The binder covers a largely helical, strongly acidic patch on its target, a TPM domain-containing protein from the bacterial candidate phyla. Aspartates and glutamates lie there alongside a few hydrophobic side chains and an arginine.

Target sequence: MKFSGLLLKESLKDESVLDSVKITKTEIWNNVKNAVENQPKNWTAIFFEFEGTEDEADIKAEIMSRALRGLWYLNFSGNEKIYVVFPDNKFYKYQKGDKEKRQEAIDYGLTIGIPQDQLDWGE

Starting design, an 88-residue minibinder: VTPEEMLEIVKEELEKEFAKLEGIEDPKELSRAFLRILYDTAFDIVSRFRKEMKENGEDPEEFMKEFNEKWDKEKEKIKKEFKERYLN

Predicted structure:
Amino acid sequence: MKFSGLLLKESLKDESVLDSVKITKTEIWNNVKNAVENQPKNWTAIFFEFEGTEDEADIKAEIMSRALRGLWYLNFSGNEKIYVVFPDNKFYKYQKGDKEKRQEAIDYGLTIGIPQDQLDWGE
Amino acid sequence: VTPEEMLEIVKEELEKEFAKLEGIEDPKELSRAFLRILYDTAFDIVSRFRKEMKENGEDPEEFMKEFNEKWDKEKEKIKKEFKERYLN
């Protein structure tokens, strides 16, 4: 199963996590309007893919969670499930279209200080 | 350290860590424990090595490209061998 996702290079305290994914596109986002004081205003968006089972994706989410700085998140999805990964061993995995689980992930992101307008992943 | 030597370090550490699989009887638990060991061990070694290279003022990128090519092949071989033992 192929998983695809998005992370910001500036979100990583350990870039070694990138060694295990295929980077498909890199974009520079300049003057990010909703960046907060502890975030740079220019972000490097890394679009990535990896292949694996759902168990392997769960483990990837755990490793990525350990590699994230505070106030950041990343997301990736497979065929039917979305992963939203937060720092400090926290991630949400839910079925695409599950509005309740999506809101739970948003609420969590708000509690750790992520602005609501950054919590805008697809699905 | 060369990319080949780093691969051998990863493989040696994996052999030690795979001893932790002894006594796990549930196939689903065994598979998850195997995958966790496989990915955690490699990640931890790579992370330490990248930090050491940066502390020494070295650019890791060509080294890591060669290592990752070797590790991707070896990782798939290890997974295949585990699957064969698990199914047998």
């Amino acid at each position: 199963m192929k998983f695809s996702g998005l992370l910001l290079k500036e979100s990583l305290k350990d870039e070694s996590v990138l060694d295990s994914v295929k980077i498909t596109k890199t974009e520079i986002w300049n003057n990010v309007k909703n960046a907060v004081e502890n975030q740079p205003k220019n972000w490097t968006a890394i679009f990535f893919e990896f292949e694996g089972t759902e168990d392997e994706a769960d483990i990837k989410a755990e490793i990525m969670s350990r590699a994230l700085r505070g106030l950041w998140y990343l997301n990736f999805s497979g065929n039917e499930k979305i992963y939203v990964v937060f720092p400090d061993n926290k991630f949400y995995k839910y079925q695409k279209g599950d509005k309740e689980k999506r809101q739970e992930a948003i609420d969590y992101g708000l509690t750790i200080g992520i602005p609501q307008d950054q919590l805008d992943w697809g699905e | 350290v060369t990319p080949e030597e780093m691969l051998e370090i990863v493989k040696e550490e994996l052999e030690k860590e795979f001893a932790k699989l002894e006594g796990i009887e549930d196939p689903k638990e065994l598979s998850r424990a195997f995958l966790r060991i496989l990915y955690d061990t490699a990640f931890d070694i790579v992370s330490r090595f990248r930090k050491e290279m940066k502390e020494n003022g070295e650019d890791p990128e060509e080294f890591m490209k060669e290592f990752n090519e070797k590790w991707d092949k070896e990782k798939e071989k290890i997974k295949k061998e585990f699957k064969e033992r698990y199914l047998n």

The binder's second helix, with help from its third, meets two stretches of the target, Asp14 to Asp19 and Asp55 to Arg66. All structures here are modeled, so every effect on binding is a prediction rather than a measurement. Each mutant is built from the best design so far, called the reference, and compared with it.

As a variant of the starting design, the mutant with L35R, D40Q and M64H is predicted to be a much weaker binder. In the reference, Leu35 rests against the target's Glu56, Asp40 pairs with its Arg66, and Met64 grazes its Asp19. The mutant cannot be placed reliably on the target, so we can neither read its contacts nor blame one mutation.

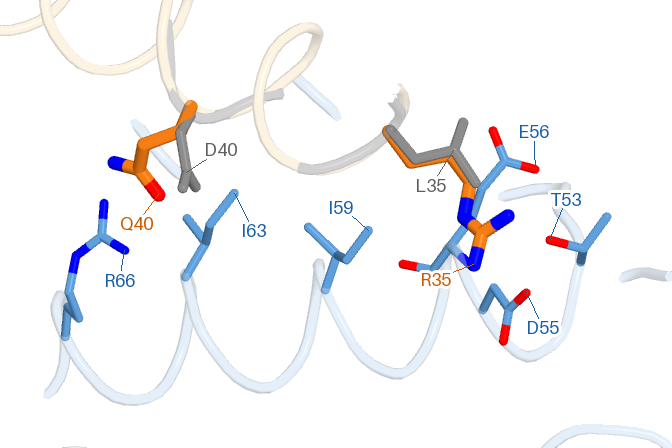
L35R and D40Q laid onto the reference pose near the target's Glu56 and Arg66, with old side chains gray, new ones orange and target residues blue. In every panel, a dashed line is a polar contact in that particular model; the description keeps to bonds found in a majority of the models.

Following R32I, Y39Q and K79T, the modeled complex is far less stable. Ile32 still touches the target's Asp55 but lacks arginine's salt bridge. Gln39 keeps tyrosine's contact with Ile59 while losing Glu56, and Thr79 gives up lysine's salt bridge to that same glutamate. Removing so many polar partners from an acidic surface probably explains the loss.

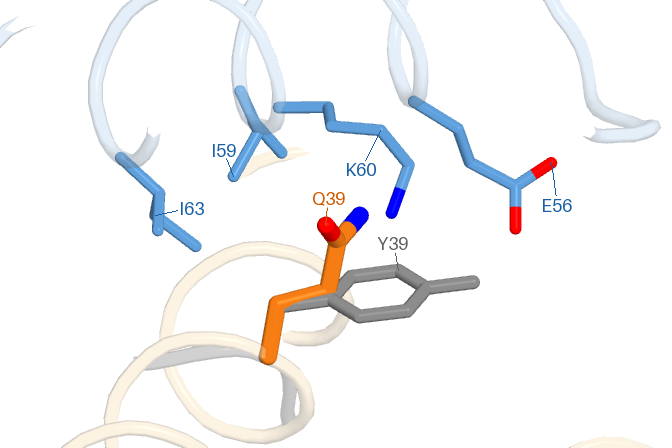
Y39Q with the target's Glu56 and Ile59.

In terms of predicted binding, R36L with N68F is a step backward. Leu36 trades a salt bridge with the target's Glu62 for packing against Ile59. On the third helix, Phe68 still lies against the target's Asp19 but cannot donate the hydrogen bond that asparagine does. Either loss could matter.

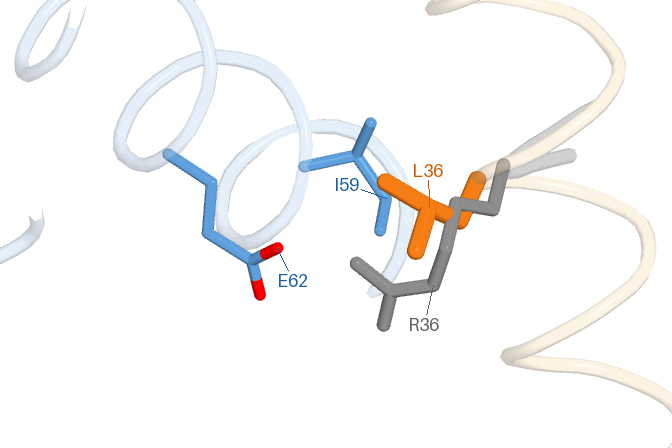
R36L with the target's Ile59 and Glu62.

In the presence of R50K, modeled binding appears greatly diminished. Lysine preserves the salt bridge to the target's Asp19 but not arginine's packing on Ser16. Nearby, the binder's Phe43 loses touch with Asp14, and its Asn68 with Asp19. Charge alone seems insufficient: arginine's broad, flat tip may help seat this end of the helix.

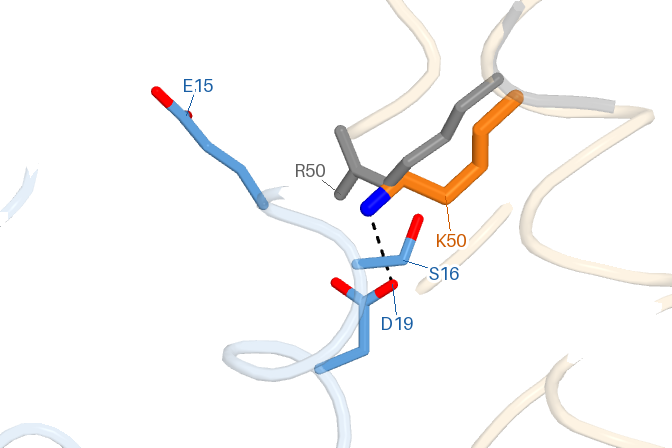
R50K with the target's Ser16 and Asp19.

The D44I mutant is expected to be a weaker binder than the reference. Asp44 forms a salt bridge with the target's Arg66, whereas isoleucine finds no lasting partner. A charged pair is apparently exchanged for a hydrophobic group with nothing to cover.

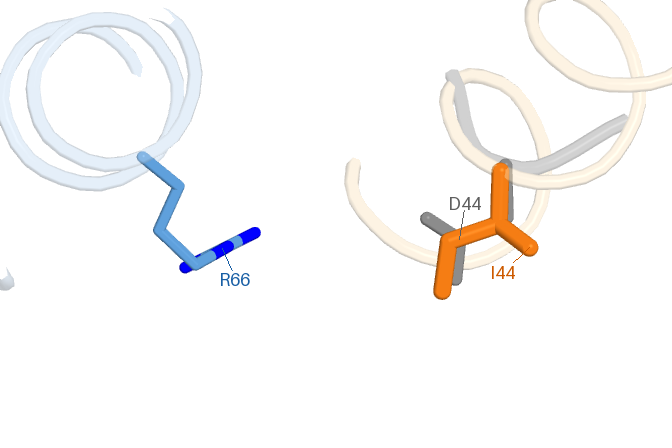
D44I with the target's Arg66.

Following K79Q, the complex is predicted to be less stable. Lys79 reaches from the third helix to form a salt bridge with the target's Glu56, which neutral glutamine only brushes. This single mutation suggests that the positive charge is useful here.

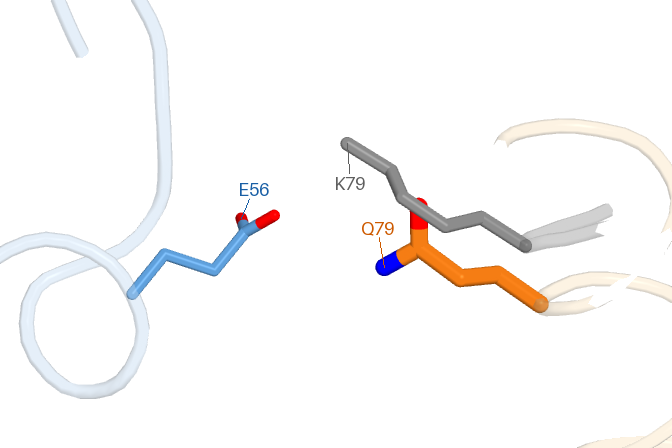
K79Q with the target's Glu56.

For computed binding, the combination of Y39L, D40E and D44F is a long step backward. Leu39 retains packing on the target's Glu56 and Ile59 but loses tyrosine's hydrogen bond. Glu40 keeps the bridge to Arg66 and touches Ile63, yet brings its negative charge close to Glu62, a likely repulsion. Phe44 surrenders aspartate's bridge to Arg66 and makes no steady contact.

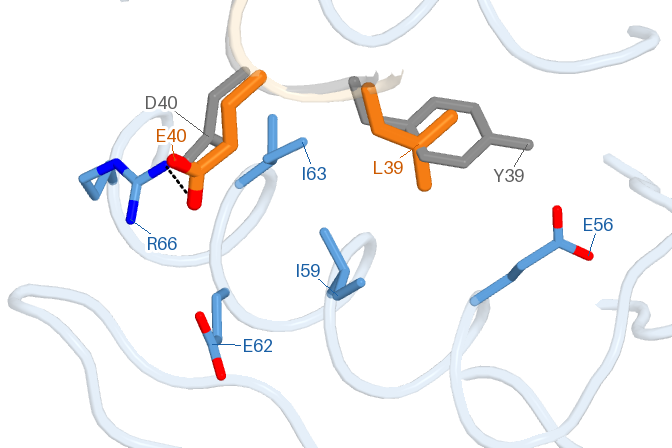
Y39L and D40E with the target's Glu56, Ile59, Glu62 and Arg66.

With R36S and Y39W present, predicted binding appears sharply diminished. In the reference, Arg36 pairs with the target's Glu62 and Tyr39 hydrogen-bonds to its Glu56. One side chain shrinks while its neighbor a turn away grows, but the model yields no trustworthy arrangement from which to separate their effects.

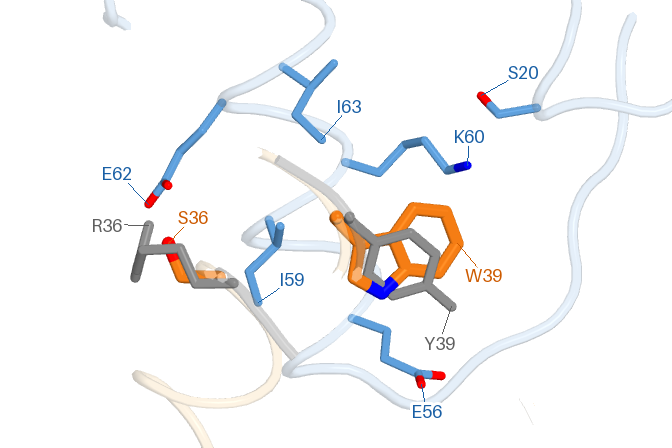
Y39W and R36S with the target's Glu56, Ile59 and Glu62.

As a variant of the reference, F43Y is predicted to bind about equally well. Both rings sit against the target's Asp14, Ser16, Val17 and Ile63, and tyrosine adds a hydrogen bond to Asp14. Elsewhere, the binder's Leu35 gains packing on Ile59 while its Asn68 loses packing on Asp19. The shared ring seems to do the main work, and Phe43 stays.

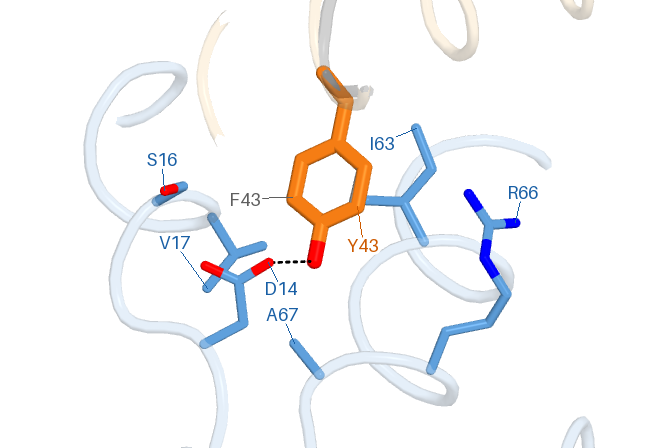
F43Y with the target's Asp14, Ser16, Val17 and Ile63.

Following D40W, the modeled complex is more stable. Aspartate's salt bridge to the target's Arg66 gives way to an indole that lies against Glu62, Ile63 and Arg66 and hydrogen-bonds to Glu62. The binder's Arg36 also settles against Ile59. A large ring with a hydrogen-bond donor plausibly suits this mixed surface better than a small acid does. This mutant becomes the reference.

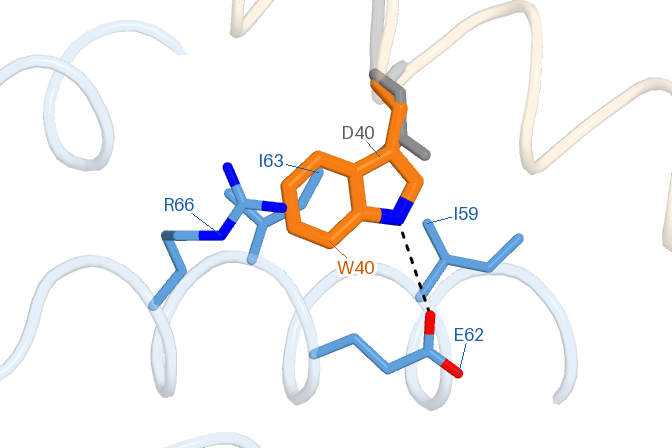
D40W with the target's Glu62, Ile63 and Arg66.

In terms of predicted binding, Y39W is a setback relative to the new reference. Tryptophan keeps the hydrogen bond to the target's Glu56 and the contact with Ile59, but no longer packs on Glu56. The larger ring may fit this site less comfortably.

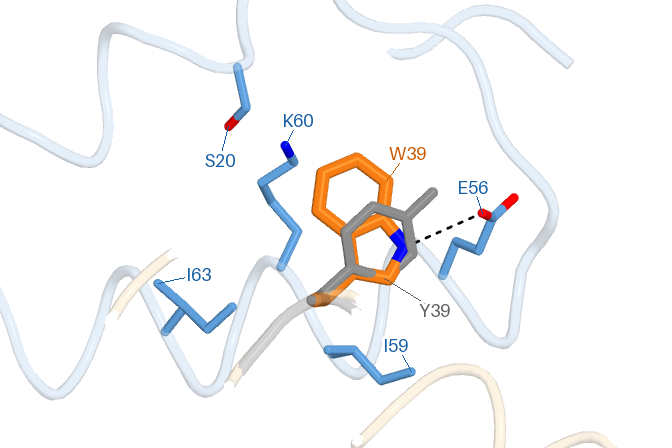
Y39W with the target's Glu56 and Ile59.

In the presence of R36S, modeled binding appears enhanced. Serine abandons arginine's salt bridge to the target's Glu62 and hardly reaches Ile59. However, the binder's Arg32 now pairs with Glu62 and packs against Asp58, so the smaller residue may make room for its neighbor. The same mutation fared badly alongside Y39W and without Trp40, a reminder that context matters. Ser36 joins Trp40 in the reference.

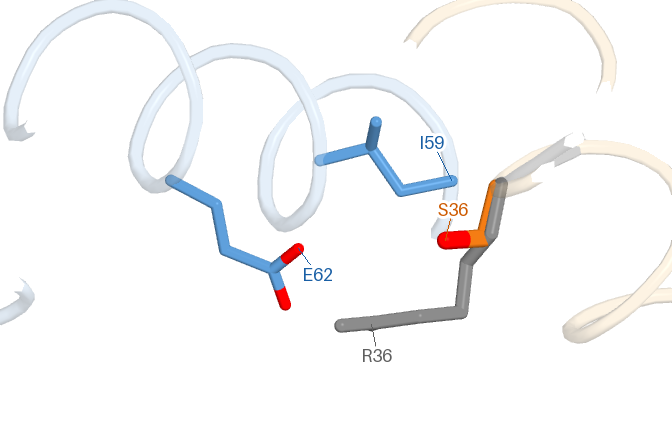
R36S with the target's Ile59 and Glu62.

The mutant carrying R32D, S36T and K79E is expected to be a far weaker binder. In the reference, Arg32 bridges the target's Asp55, Asp58 and Glu62, Ser36 skims Ile59, and Lys79 pairs with Glu56. No dependable binding geometry emerges for the mutant. Repulsion from the reversed charges is a likely cause, although no mutation is isolated.

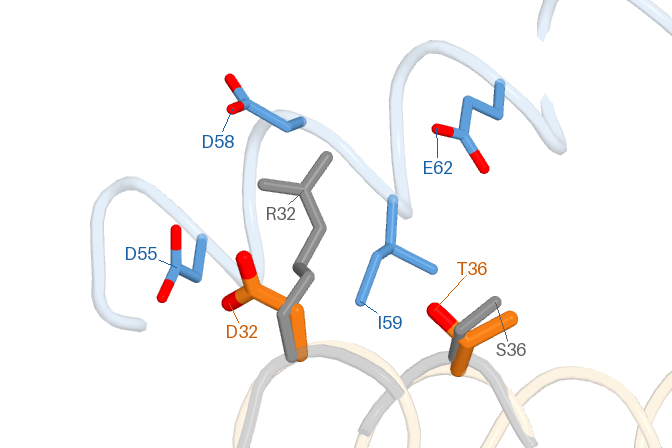
R32D and S36T laid onto the reference pose near the target's Asp55, Asp58, Ile59 and Glu62.

Following R50K, now in the background of Trp40 and Ser36, the complex is predicted to be less stable. Lysine keeps the bridge to the target's Asp19 and hydrogen-bonds to Ser16, but again lacks arginine's packing there. Both backgrounds thus suggest that shape matters along with charge.

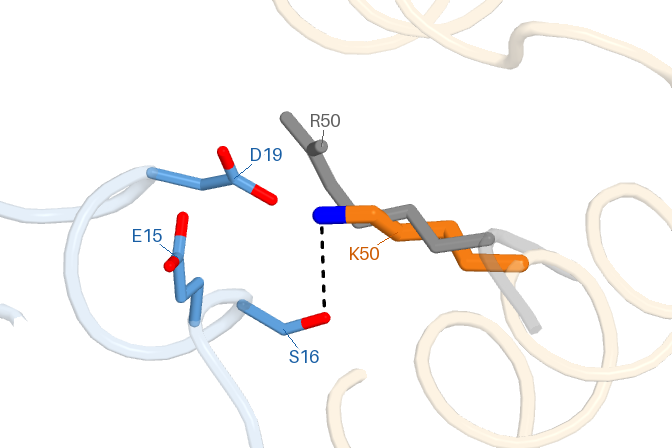
R50K with the target's Ser16 and Asp19.

For computed binding, Y39H with N68S is an improvement over the reference. Histidine reproduces tyrosine's hydrogen bond to the target's Glu56 and its packing on Glu56 and Ile59, while the binder's Ser36 now packs on Ile59. Position 68 only grazes the target's Asp19, before and after. The compact ring may allow a closer fit, but the credit belongs to the pair, and both mutations are carried forward.

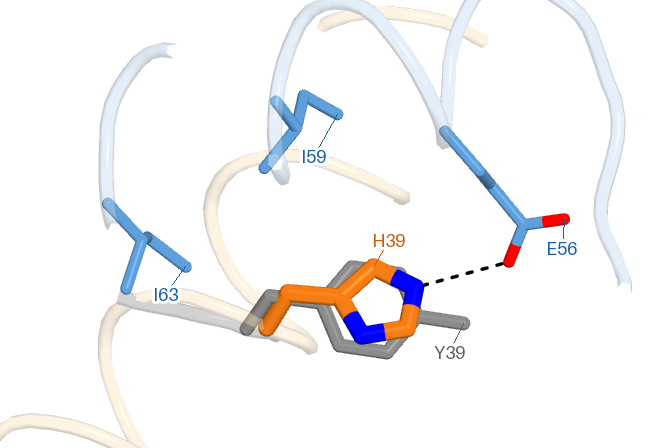
Y39H with the target's Glu56 and Ile59.

With S31T, A42H and F49R present, predicted binding appears enhanced. None of these second-helix positions holds a steady contact with the target, before or after. The binder's His39 even loses its packing on Ile59, and its Asp44 the bridge to Arg66. The contacts do not explain the gain, but all three mutations are kept.

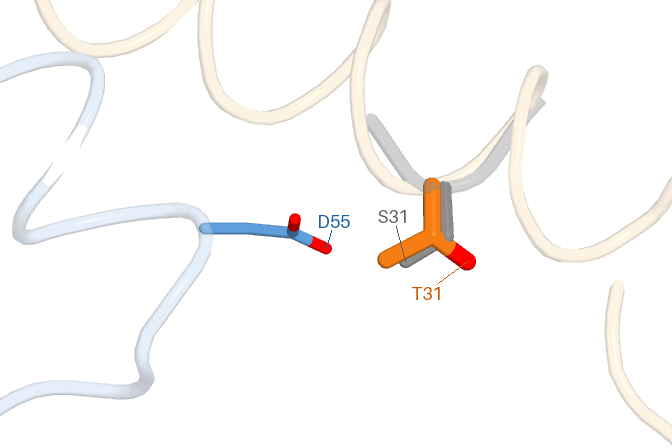
S31T with the target's Asp55.

This mutant is the best design overall, combining S31T, R36S, Y39H, D40W, A42H, F49R and N68S. It is predicted to bind far better than the starting design, and its interface is modeled with confidence.

Final sequence: VTPEEMLEIVKEELEKEFAKLEGIEDPKELTRAFLSILHWTHFDIVSRRRKEMKENGEDPEEFMKEFSEKWDKEKEKIKKEFKERYLN

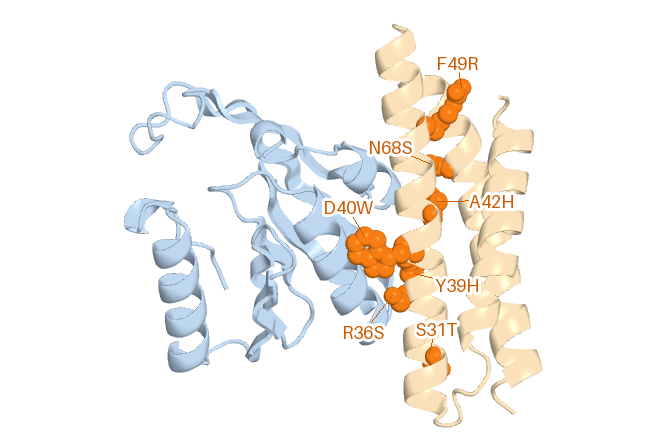
The whole final complex, with the target pale blue, the binder pale orange and side chains that differ from the start as orange spheres.

For this target, the predictions favor positive side chains facing the acids. The binder's Arg32 spans the target's Asp55, Asp58 and Glu62, its Lys79 meets Glu56, and its Arg50 pairs with Asp19 while resting on Ser16. Between them, the models favor aromatic rings: tryptophan at binder position 40 over the target's Glu62, Ile63 and Arg66, and phenylalanine or tyrosine at 43 over Val17 and its surroundings.

Binder position 39 appears to suit a modest ring that can hydrogen-bond to the target's Glu56, and position 36 a small residue once Trp40 is in place. The binder's Leu35, Val46 and Ser47 complete the interface, against Glu56, Asp19 and Asp14 respectively, though none is tested alone.

The predictions argue against lysine at binder position 50, tryptophan at 39, a hydrophobic residue at 44 and loss of the charge at 79. With less certainty, because the evidence comes from combined mutations, they also argue against placing acids opposite the target's own.